The target is the RusA-like resolvase from Tankvirus tank.

Target sequence: MVIEWVMWIHRANILTNNDRKHHHDKEFKAAKTALKALGGAQFRKIGRHQRVRMDVTVSYPPRIYMDAANLQATMKAYVDGMTSPSGKRDPKAGFLQDDSDKFFSGPFIEWSGWPSGREGYFAFHVKLTPLDPWERPPKPTYL

Starting minibinder sequence: DDDDEEVVRIAFKDPRGRPPAAVGVDGDDAELVSVDDTARLADAFPRGTVIDRVPRREARRSVRAARRLLRRLRR

Co-folded model of the target and the binder:
């Protein structure tokens, strides 16, 4: 069954792949902690799943322009909260057995084509789609 | 630190116009409420969740409001 939700994240709490943001930064760490906590809360609502695809559609605040790929760090923190809600690696405690490709496809992040309509806020629409158990695909011909 | 210093807040919108309920995050030490309590707040406000930045004094007010709401929900 497909599961969908929306979350609104102020621009100051967006994590990017930019190397100028360091894990020692108090503001970066606080944003990461909040994203993980929200991910854990979402896990409590949706429960444990066998294998899923995650598609994310993002709307940017007015006058902000960004490649959607730069938002992977934000979603990574959020998904870490879903898979490791206690902060410890435990394959039985989280949303999935782990976040490897055999259990988790994505997150795939793309622009919605529209502004969020809220000054300073990104809107993240998240969709989880159940997948069949992973199977090794045919070997690519170039290998 | 300073009551005017901004901190991260997880806030829950109320479409019925009630004040927002929130949990606060305060630097490295800021796991202020359990994941279960955060999920209960998210369920009470289904229109969405907001992560913003507010002065510490405002975050404290929001956390107190959330704790009062959580006490009512536990009954």
């Amino acid at each position: 069954m497909v599961i969908e939700w929306v979350m609104w994240i102020h621009r100051a709490n967006i994590l990017t792949n930019n190397d100028r943001k360091h894990h020692h930064d108090k503001e970066f760490k606080a944003a990461k902690t909040a994203l993980k906590a929200l991910g854990g809360a979402q896990f409590r609502k949706i429960g444990r799943h066998q294998r899923v695809r995650m598609d994310v559609t993002v709307s940017y605040p007015p006058r902000i322009y960004m490649d959607a790929a730069n938002l992977q760090a934000t979603m990574k923190a959020y998904v870490d909260g879903m898979t490791s809600p206690s902060g410890k690696r435990d394959p039985k405690a989280g949303f999935l057995q782990d976040d490897s490709d055999k259990f988790f496809s994505g997150p795939f992040i793309e622009w919605s084509g529209w502004p969020s309509g809220r000054e300073g806020y990104f809107a993240f629409h998240v969709k989880l789609t159940p997948l069949d158990p992973w199977e090794r695909p045919p070997k690519p011909t170039y290998l | 630190d300073d009551d005017d210093e901004e901190v991260v807040r997880i806030a829950f919108k109320d479409p019925r116009g009630r004040p927002p309920a929130a949990v606060g995050v305060d630097g490295d030490d800021a796991e202020l409420v359990s994941v279960d309590d955060t999920a209960r707040l998210a369920d009470a406000f289904p229109r969405g969740t907001v992560i913003d930045r507010v002065p510490r004094r405002e975050a404290r007010r929001s956390v107190r409001a959330a704790r009062r709401l959580l006490r009512r929900l536990r009954r």

Every structure and binding outcome here is a computed prediction, not a measurement.

## Step 1: R53F

R53, on the binder's second strand, lies against target A12, N13 and E27 and hydrogen-bonds to all three, reaching A12 and E27 through their backbones. Could R53F weaken the predicted interaction?

Yes, it likely weakens it, and the starting sequence remains the working design. The variant cannot be placed reliably on the target. Phenylalanine offers bulk, but its ring cannot replace arginine's hydrogen bonds, which probably explains the loss.

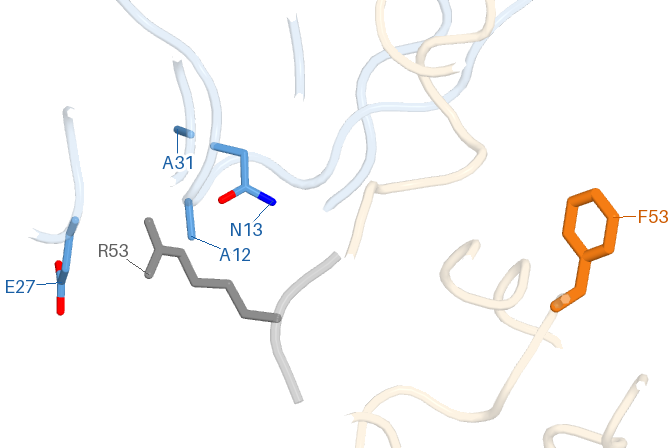
R53F overlaid on the earlier pose, with the old side chain gray, the new one orange, and target A12, N13, E27 and A31 blue. Each close-up shows one of several predicted models, with close polar atoms joined by dashes; some don't hold up in repeat predictions, and the text doesn't count them.

## Step 2: V50T

Binder V50, on the same strand, rests against target W8 and Y121. Is a gain, a loss or no change predicted from V50T?

Essentially no change, so valine stays. The new contacts are uncertain, but threonine has much the same branched shape and may fill the same space.

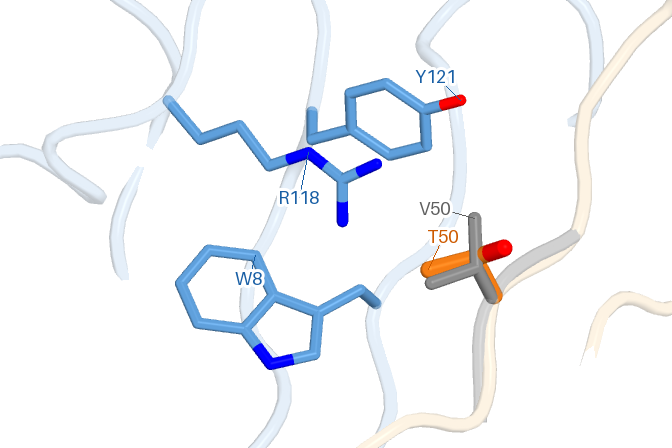
V50T beside target W8, R118 and Y121.

## Step 3: V8L, V35P, I51V and R53P

Binder V8, on the first strand, touches target N13 and A30, while V35, on the first helix, meets target G40 and R44. Binder I51 pairs its backbone with target W8 and H10 and contacts N13, A34, L35 and L38. Binder R53 bonds to target A12, N13 and E27. If the budget covers only predicted improvements, does V8L with V35P, I51V and R53P qualify?

It doesn't; predicted binding goes down, and all four are dropped. No dependable pose emerges. Proline at 53 is a suspect, since it removes arginine's hydrogen bonds and suits strands poorly, but the effects cannot be separated.

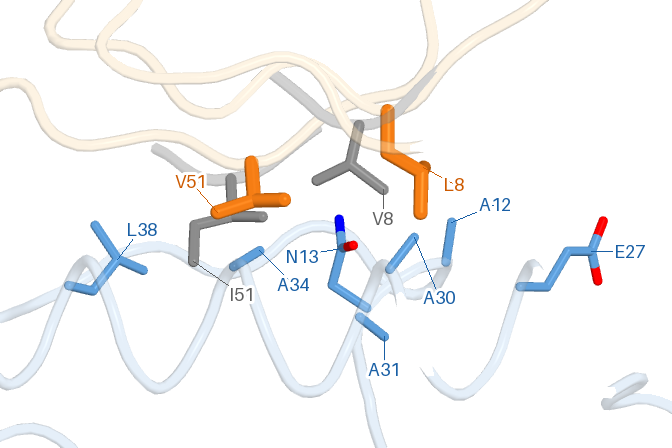
I51V and V8L near target N13, A30, A34 and L38.

## Step 4: D43I

D43, on the binder's first helix, lies against target K45. What impact does D43I have on predicted binding strength?

Predicted strength decreases, so aspartate stays. The variant's placement is uncertain, but a negative side chain plausibly suits the positive lysine better than a hydrocarbon does.

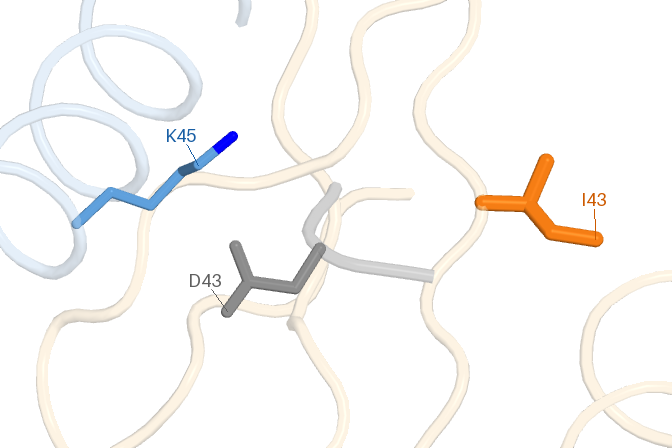
D43I overlaid on the earlier pose beside target K45.

## Step 5: I51V

Binder I51 pairs with the backbone of target W8 and H10 and nestles among N13, A34, L35 and L38. Does I51V alone represent an improvement in predicted binding?

No; predicted binding is neither better nor worse, and isoleucine stays. The new contacts are unresolved, though valine probably preserves enough branched, nonpolar bulk. This substitution alone is therefore unlikely to explain step 3.

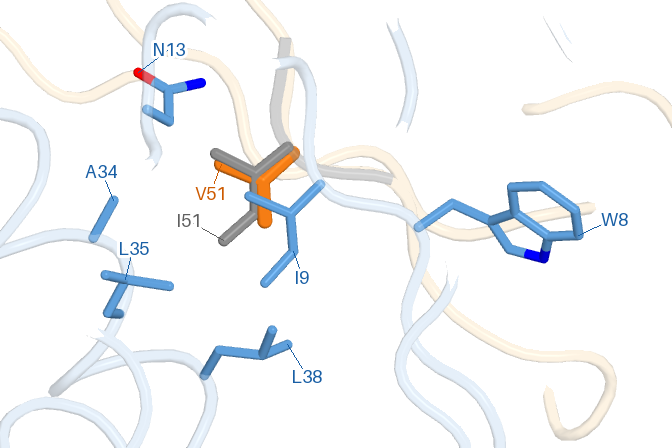
I51V among target W8, I9, N13, A34, L35 and L38.

## Step 6: T38F and R53Y

Binder T38, on the first helix, touches target A41, and binder R53 bonds to target A12, N13 and E27. Is predicted binding preserved with T38F and R53Y?

No, it is predicted to fall, and neither is kept. The model settles on no trustworthy pose. Another aromatic ring at 53 may repeat the problem of step 1, although the bulky F38 could also contribute.

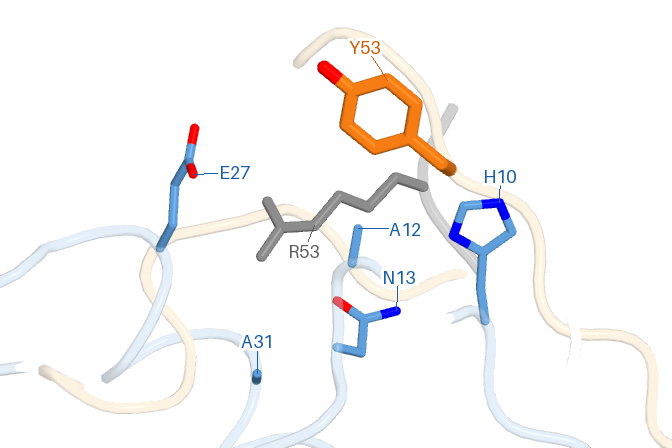
R53Y overlaid on the earlier pose near target H10, A12, N13 and E27.

## Step 7: K13R, E31I, V35F and D52N

In the binder's loops, K13 sits near the like-charged target R118, and E31 has no steady partner. Binder V35 meets target G40 and R44, while binder D52 touches target Y121 and bonds through its backbone to N13. Could K13R, E31I, V35F and D52N together weaken the predicted interaction?

Yes, they likely weaken it, leaving the working design unchanged. Arginine keeps a positive charge at 13 and phenylalanine might crowd the helix contact, but without a reliable structure the cause stays open.

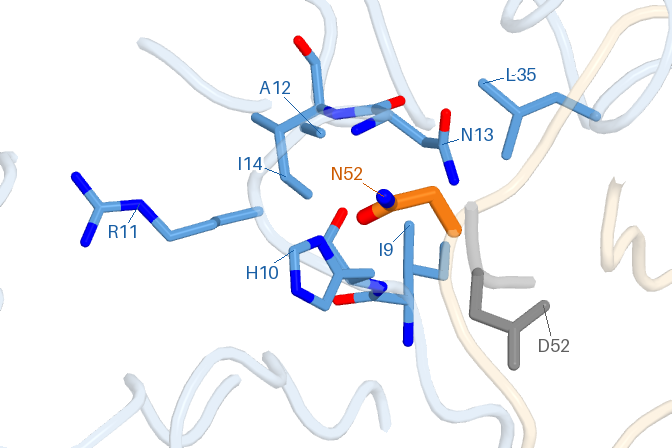
D52N overlaid on the earlier pose near target H10, R11, A12 and N13.

## Step 8: A42L

A42, on the binder's first helix, only grazes target K45. Gain, loss or no change in predicted binding from A42L?

A predicted gain, and A42L joins the working design. Leucine reaches target L38 and A41, while binder V25 loses contact with target A30. The larger nonpolar side chain probably fills space against the target helix that alanine leaves empty.

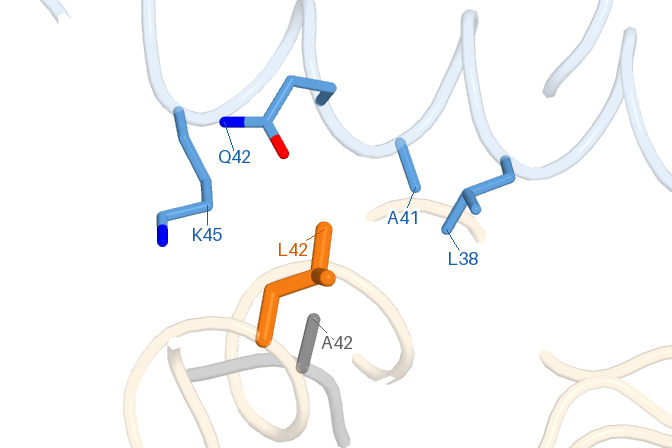
A42L beside target L38, A41, Q42 and K45.

## Step 9: T49P

Binder T49, in the loop before the second strand, touches target L38 and shares a backbone hydrogen bond with W8. With funds only for variants expected to bind better, does T49P qualify?

It qualifies; predicted binding goes up, and T49P is carried forward. Proline keeps both contacts and adds target M7, while binder R53 gains a salt bridge with target E27. The added nonpolar contact may help, and the ring may steady the entry to the strand.

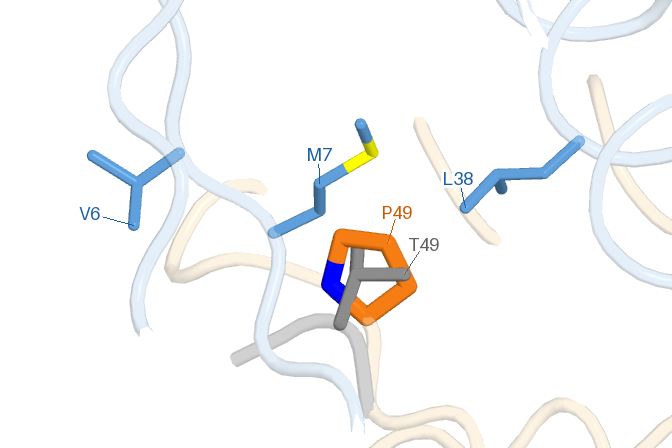
T49P beside target V6, M7 and L38.

## Step 10: E5D and P49I

Binder loop residue E5 forms a salt bridge with target K26. Binder P49 touches target M7 and L38 and pairs with the backbone of W8. How do E5D and P49I affect predicted binding strength?

Predicted strength is about the same, so neither is adopted. The shorter D5 loses the salt bridge, while I49 keeps proline's contacts and adds target W5. The two effects may cancel, or both may be small.

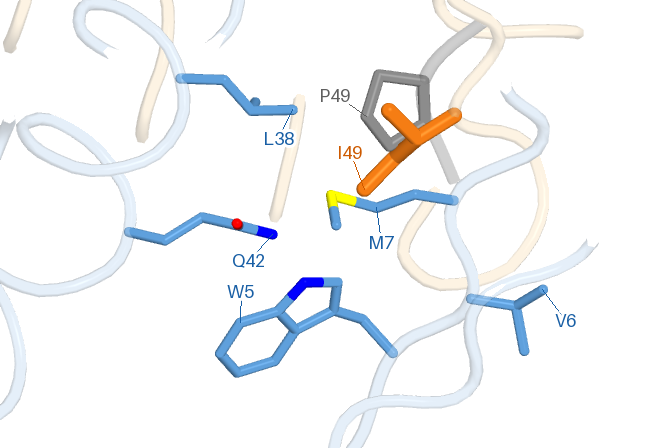
P49I near target W5, M7 and L38.

## Step 11: I51E

Binder I51 now lies among target I9, N13, A34, L35 and L38, with backbone hydrogen bonds to W8, H10 and N13. Does I51E improve predicted binding?

No, it is a large predicted regression and is discarded. No credible pose is found. Given that valine is tolerated, the likely problem is the cost of burying a charge in a mostly nonpolar pocket.

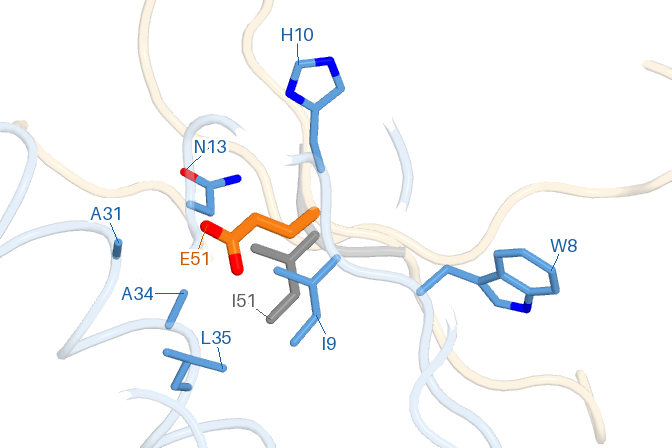
I51E overlaid on the earlier pose among target I9, N13, A34 and L35.

## Step 12: K13Q, L32P, V35P and A39V

Binder K13 is close to the positive target R118, and loop residue L32 makes no lasting contact. On the binder's first helix, V35 meets target A41 and R44, and A39 just brushes target A41. Is predicted binding preserved with K13Q, L32P, V35P and A39V?

It is predicted to be preserved and improved, so all four enter the working design. Q13 hydrogen-bonds to target R118, V39 contacts target A41, R44 and K45, P35 retains target R44, and P32 still has no steady partner. Binder V8 gains target A31, while binder V25 loses target T33 and binder R53 loses its salt bridge. Relieved charge repulsion and fuller helix packing are plausible causes, but no single substitution can take the credit.

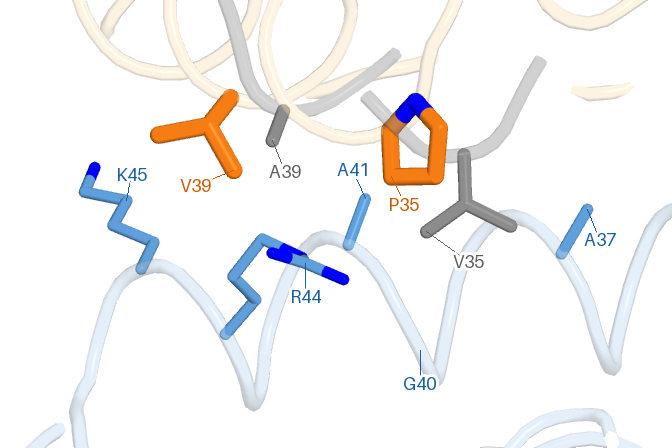
A39V and V35P facing target A41, R44 and K45.

## Step 13: A30P

The binder's own A30 sits in a loop with no steady target contact. Could A30P weaken the predicted interaction?

Unlikely; it should stay similar, and the working design is unchanged. Proline makes no steady contact either. The salt bridge between binder E5 and target K26 disappears, suggesting that it contributes little.

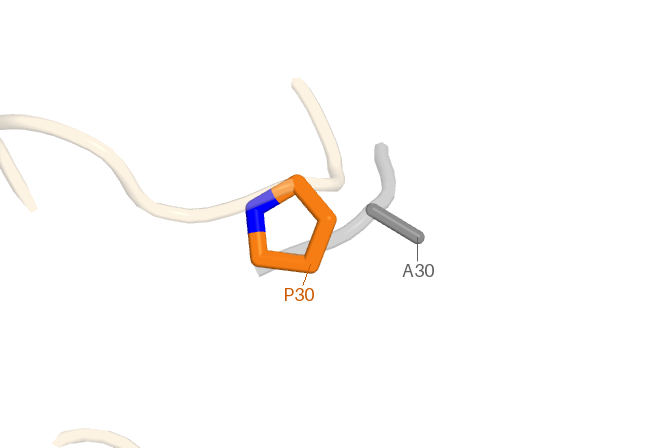
A30P on the binder, with no target residue close enough to draw.

## Step 14: P19V and A30P

Binder loop residues P19 and A30 both lack lasting contact with the target. Do P19V and A30P together bring a predicted gain, a loss or no change?

A predicted gain, and both are kept. Neither new residue engages the target, although binder V25 regains target T33 and binder V8 loses target A31. Since A30P alone is neutral, P19V or the pairing seems responsible, but the contacts do not explain why.

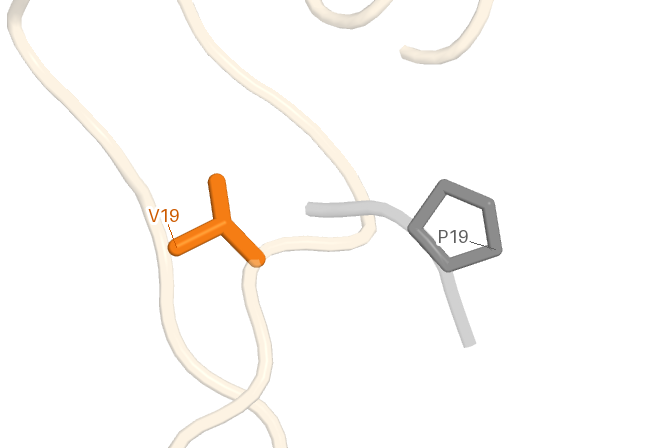
P19V with the old binder overlaid on the new pose and no target residue close enough to draw.

## Step 15: P35R

Binder P35 rests against target R44. If only predicted gains are worth paying for, does P35R qualify?

It doesn't; predicted binding is flat, and proline stays. Arginine touches target G40, A41, R44 and P85, and binder V8 regains target A31. The wider contact may be offset by the cost of holding a flexible, positive side chain beside another arginine.

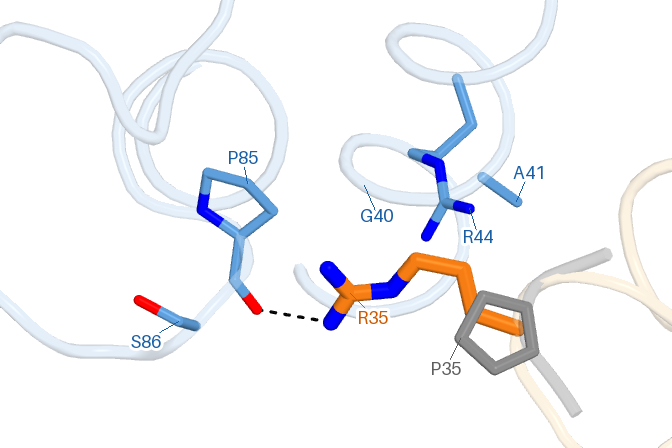
P35R near target G40, A41, R44 and P85.

## Step 16: V8S, D26E, D52L and R53E

Binder V8 touches target N13 and A30, and binder loop residue D26 skims target A30. On the binder's second strand, D52 contacts target N13 and Y121, and R53 bonds to target A12, N13 and E27. What do V8S, D26E, D52L and R53E do to predicted binding strength?

Predicted strength decreases sharply, and none is kept. The complex cannot be modelled with confidence. Glutamate at 53 lacks arginine's hydrogen-bond donors and may repel target E27, while serine at 8 offers less nonpolar surface. Any of the four could share the blame.

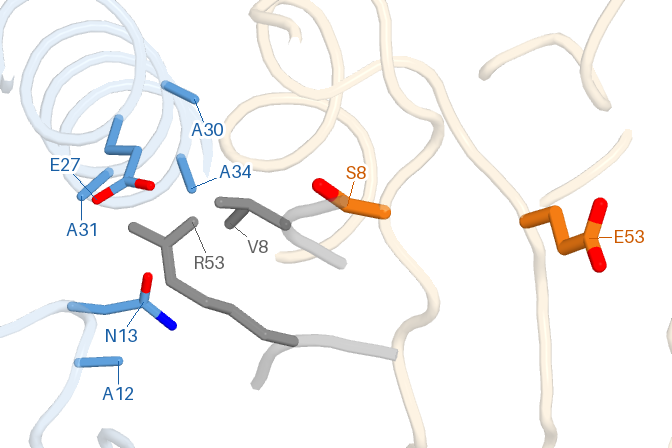
R53E and V8S overlaid on the earlier pose near target A12, N13, E27 and A30.

## Step 17: I51G and R53I

Binder I51 pairs with target W8 and H10 and sits among N13, A34, L35 and L38, while binder R53 bonds to target A12, N13 and E27. Does I51G with R53I represent a predicted improvement?

No, it is a large predicted regression, and both are rejected. The variant has no reliable placement. Glycine would empty the nonpolar pocket and isoleucine cannot make arginine's side-chain hydrogen bonds, so two anchors are probably lost together.

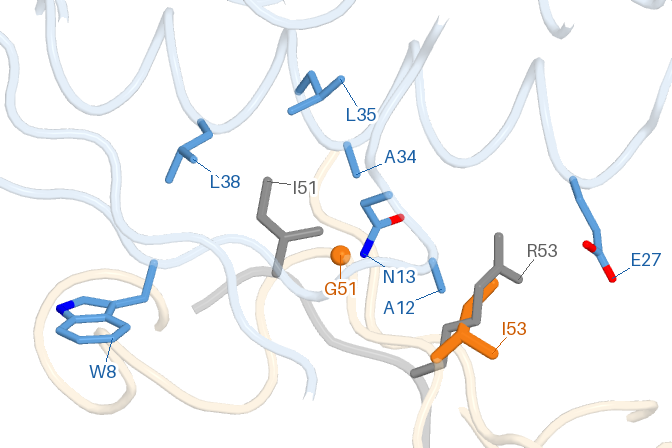
R53I and I51G near target W8, N13, E27, A34 and L38.

## The final design

The best design is the one reached in step 14, and it is predicted to bind far better than the start, with a confidently modelled interface. It carries K13Q, P19V, A30P, L32P, V35P, A39V, A42L and T49P.

Final sequence: DDDDEEVVRIAFQDPRGRVPAAVGVDGDDPEPVSPDDTVRLLDAFPRGPVIDRVPRREARRSVRAARRLLRRLRR

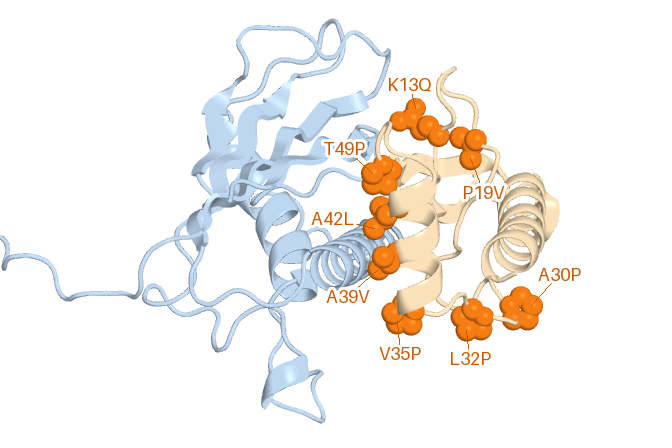
The final complex, with the target pale blue, the binder pale orange, and side chains that differ from the start as orange spheres.

## What this target wants from a binder

The predictions favor binder residues 49 to 53 running alongside the target strand, with backbone bonds to target W8 and H10. Position 51 suits a branched nonpolar side chain facing target A34, L35 and L38. Position 53 favors arginine and its hydrogen bonds to target A12, N13 and E27; every variant replacing it fares worse, though only R53F tests this alone. Proline at 49 is preferred to threonine, while 50 accepts valine or threonine.

On the binder's first helix, the predictions favor leucine at 42 against target A41 and its neighbors, and aspartate at 43, which forms a salt bridge with target K45 in the final model. Valine at 39 and a neutral loop glutamine at 13, beside target R118, belong to a favorable combination. Position 35 accepts proline or arginine, and loops away from the interface can also matter.

The changes to avoid, by these predictions, are a negative charge at 51, probably glycine there too, loss of arginine at 53, and a nonpolar residue such as isoleucine in place of the aspartate at 43.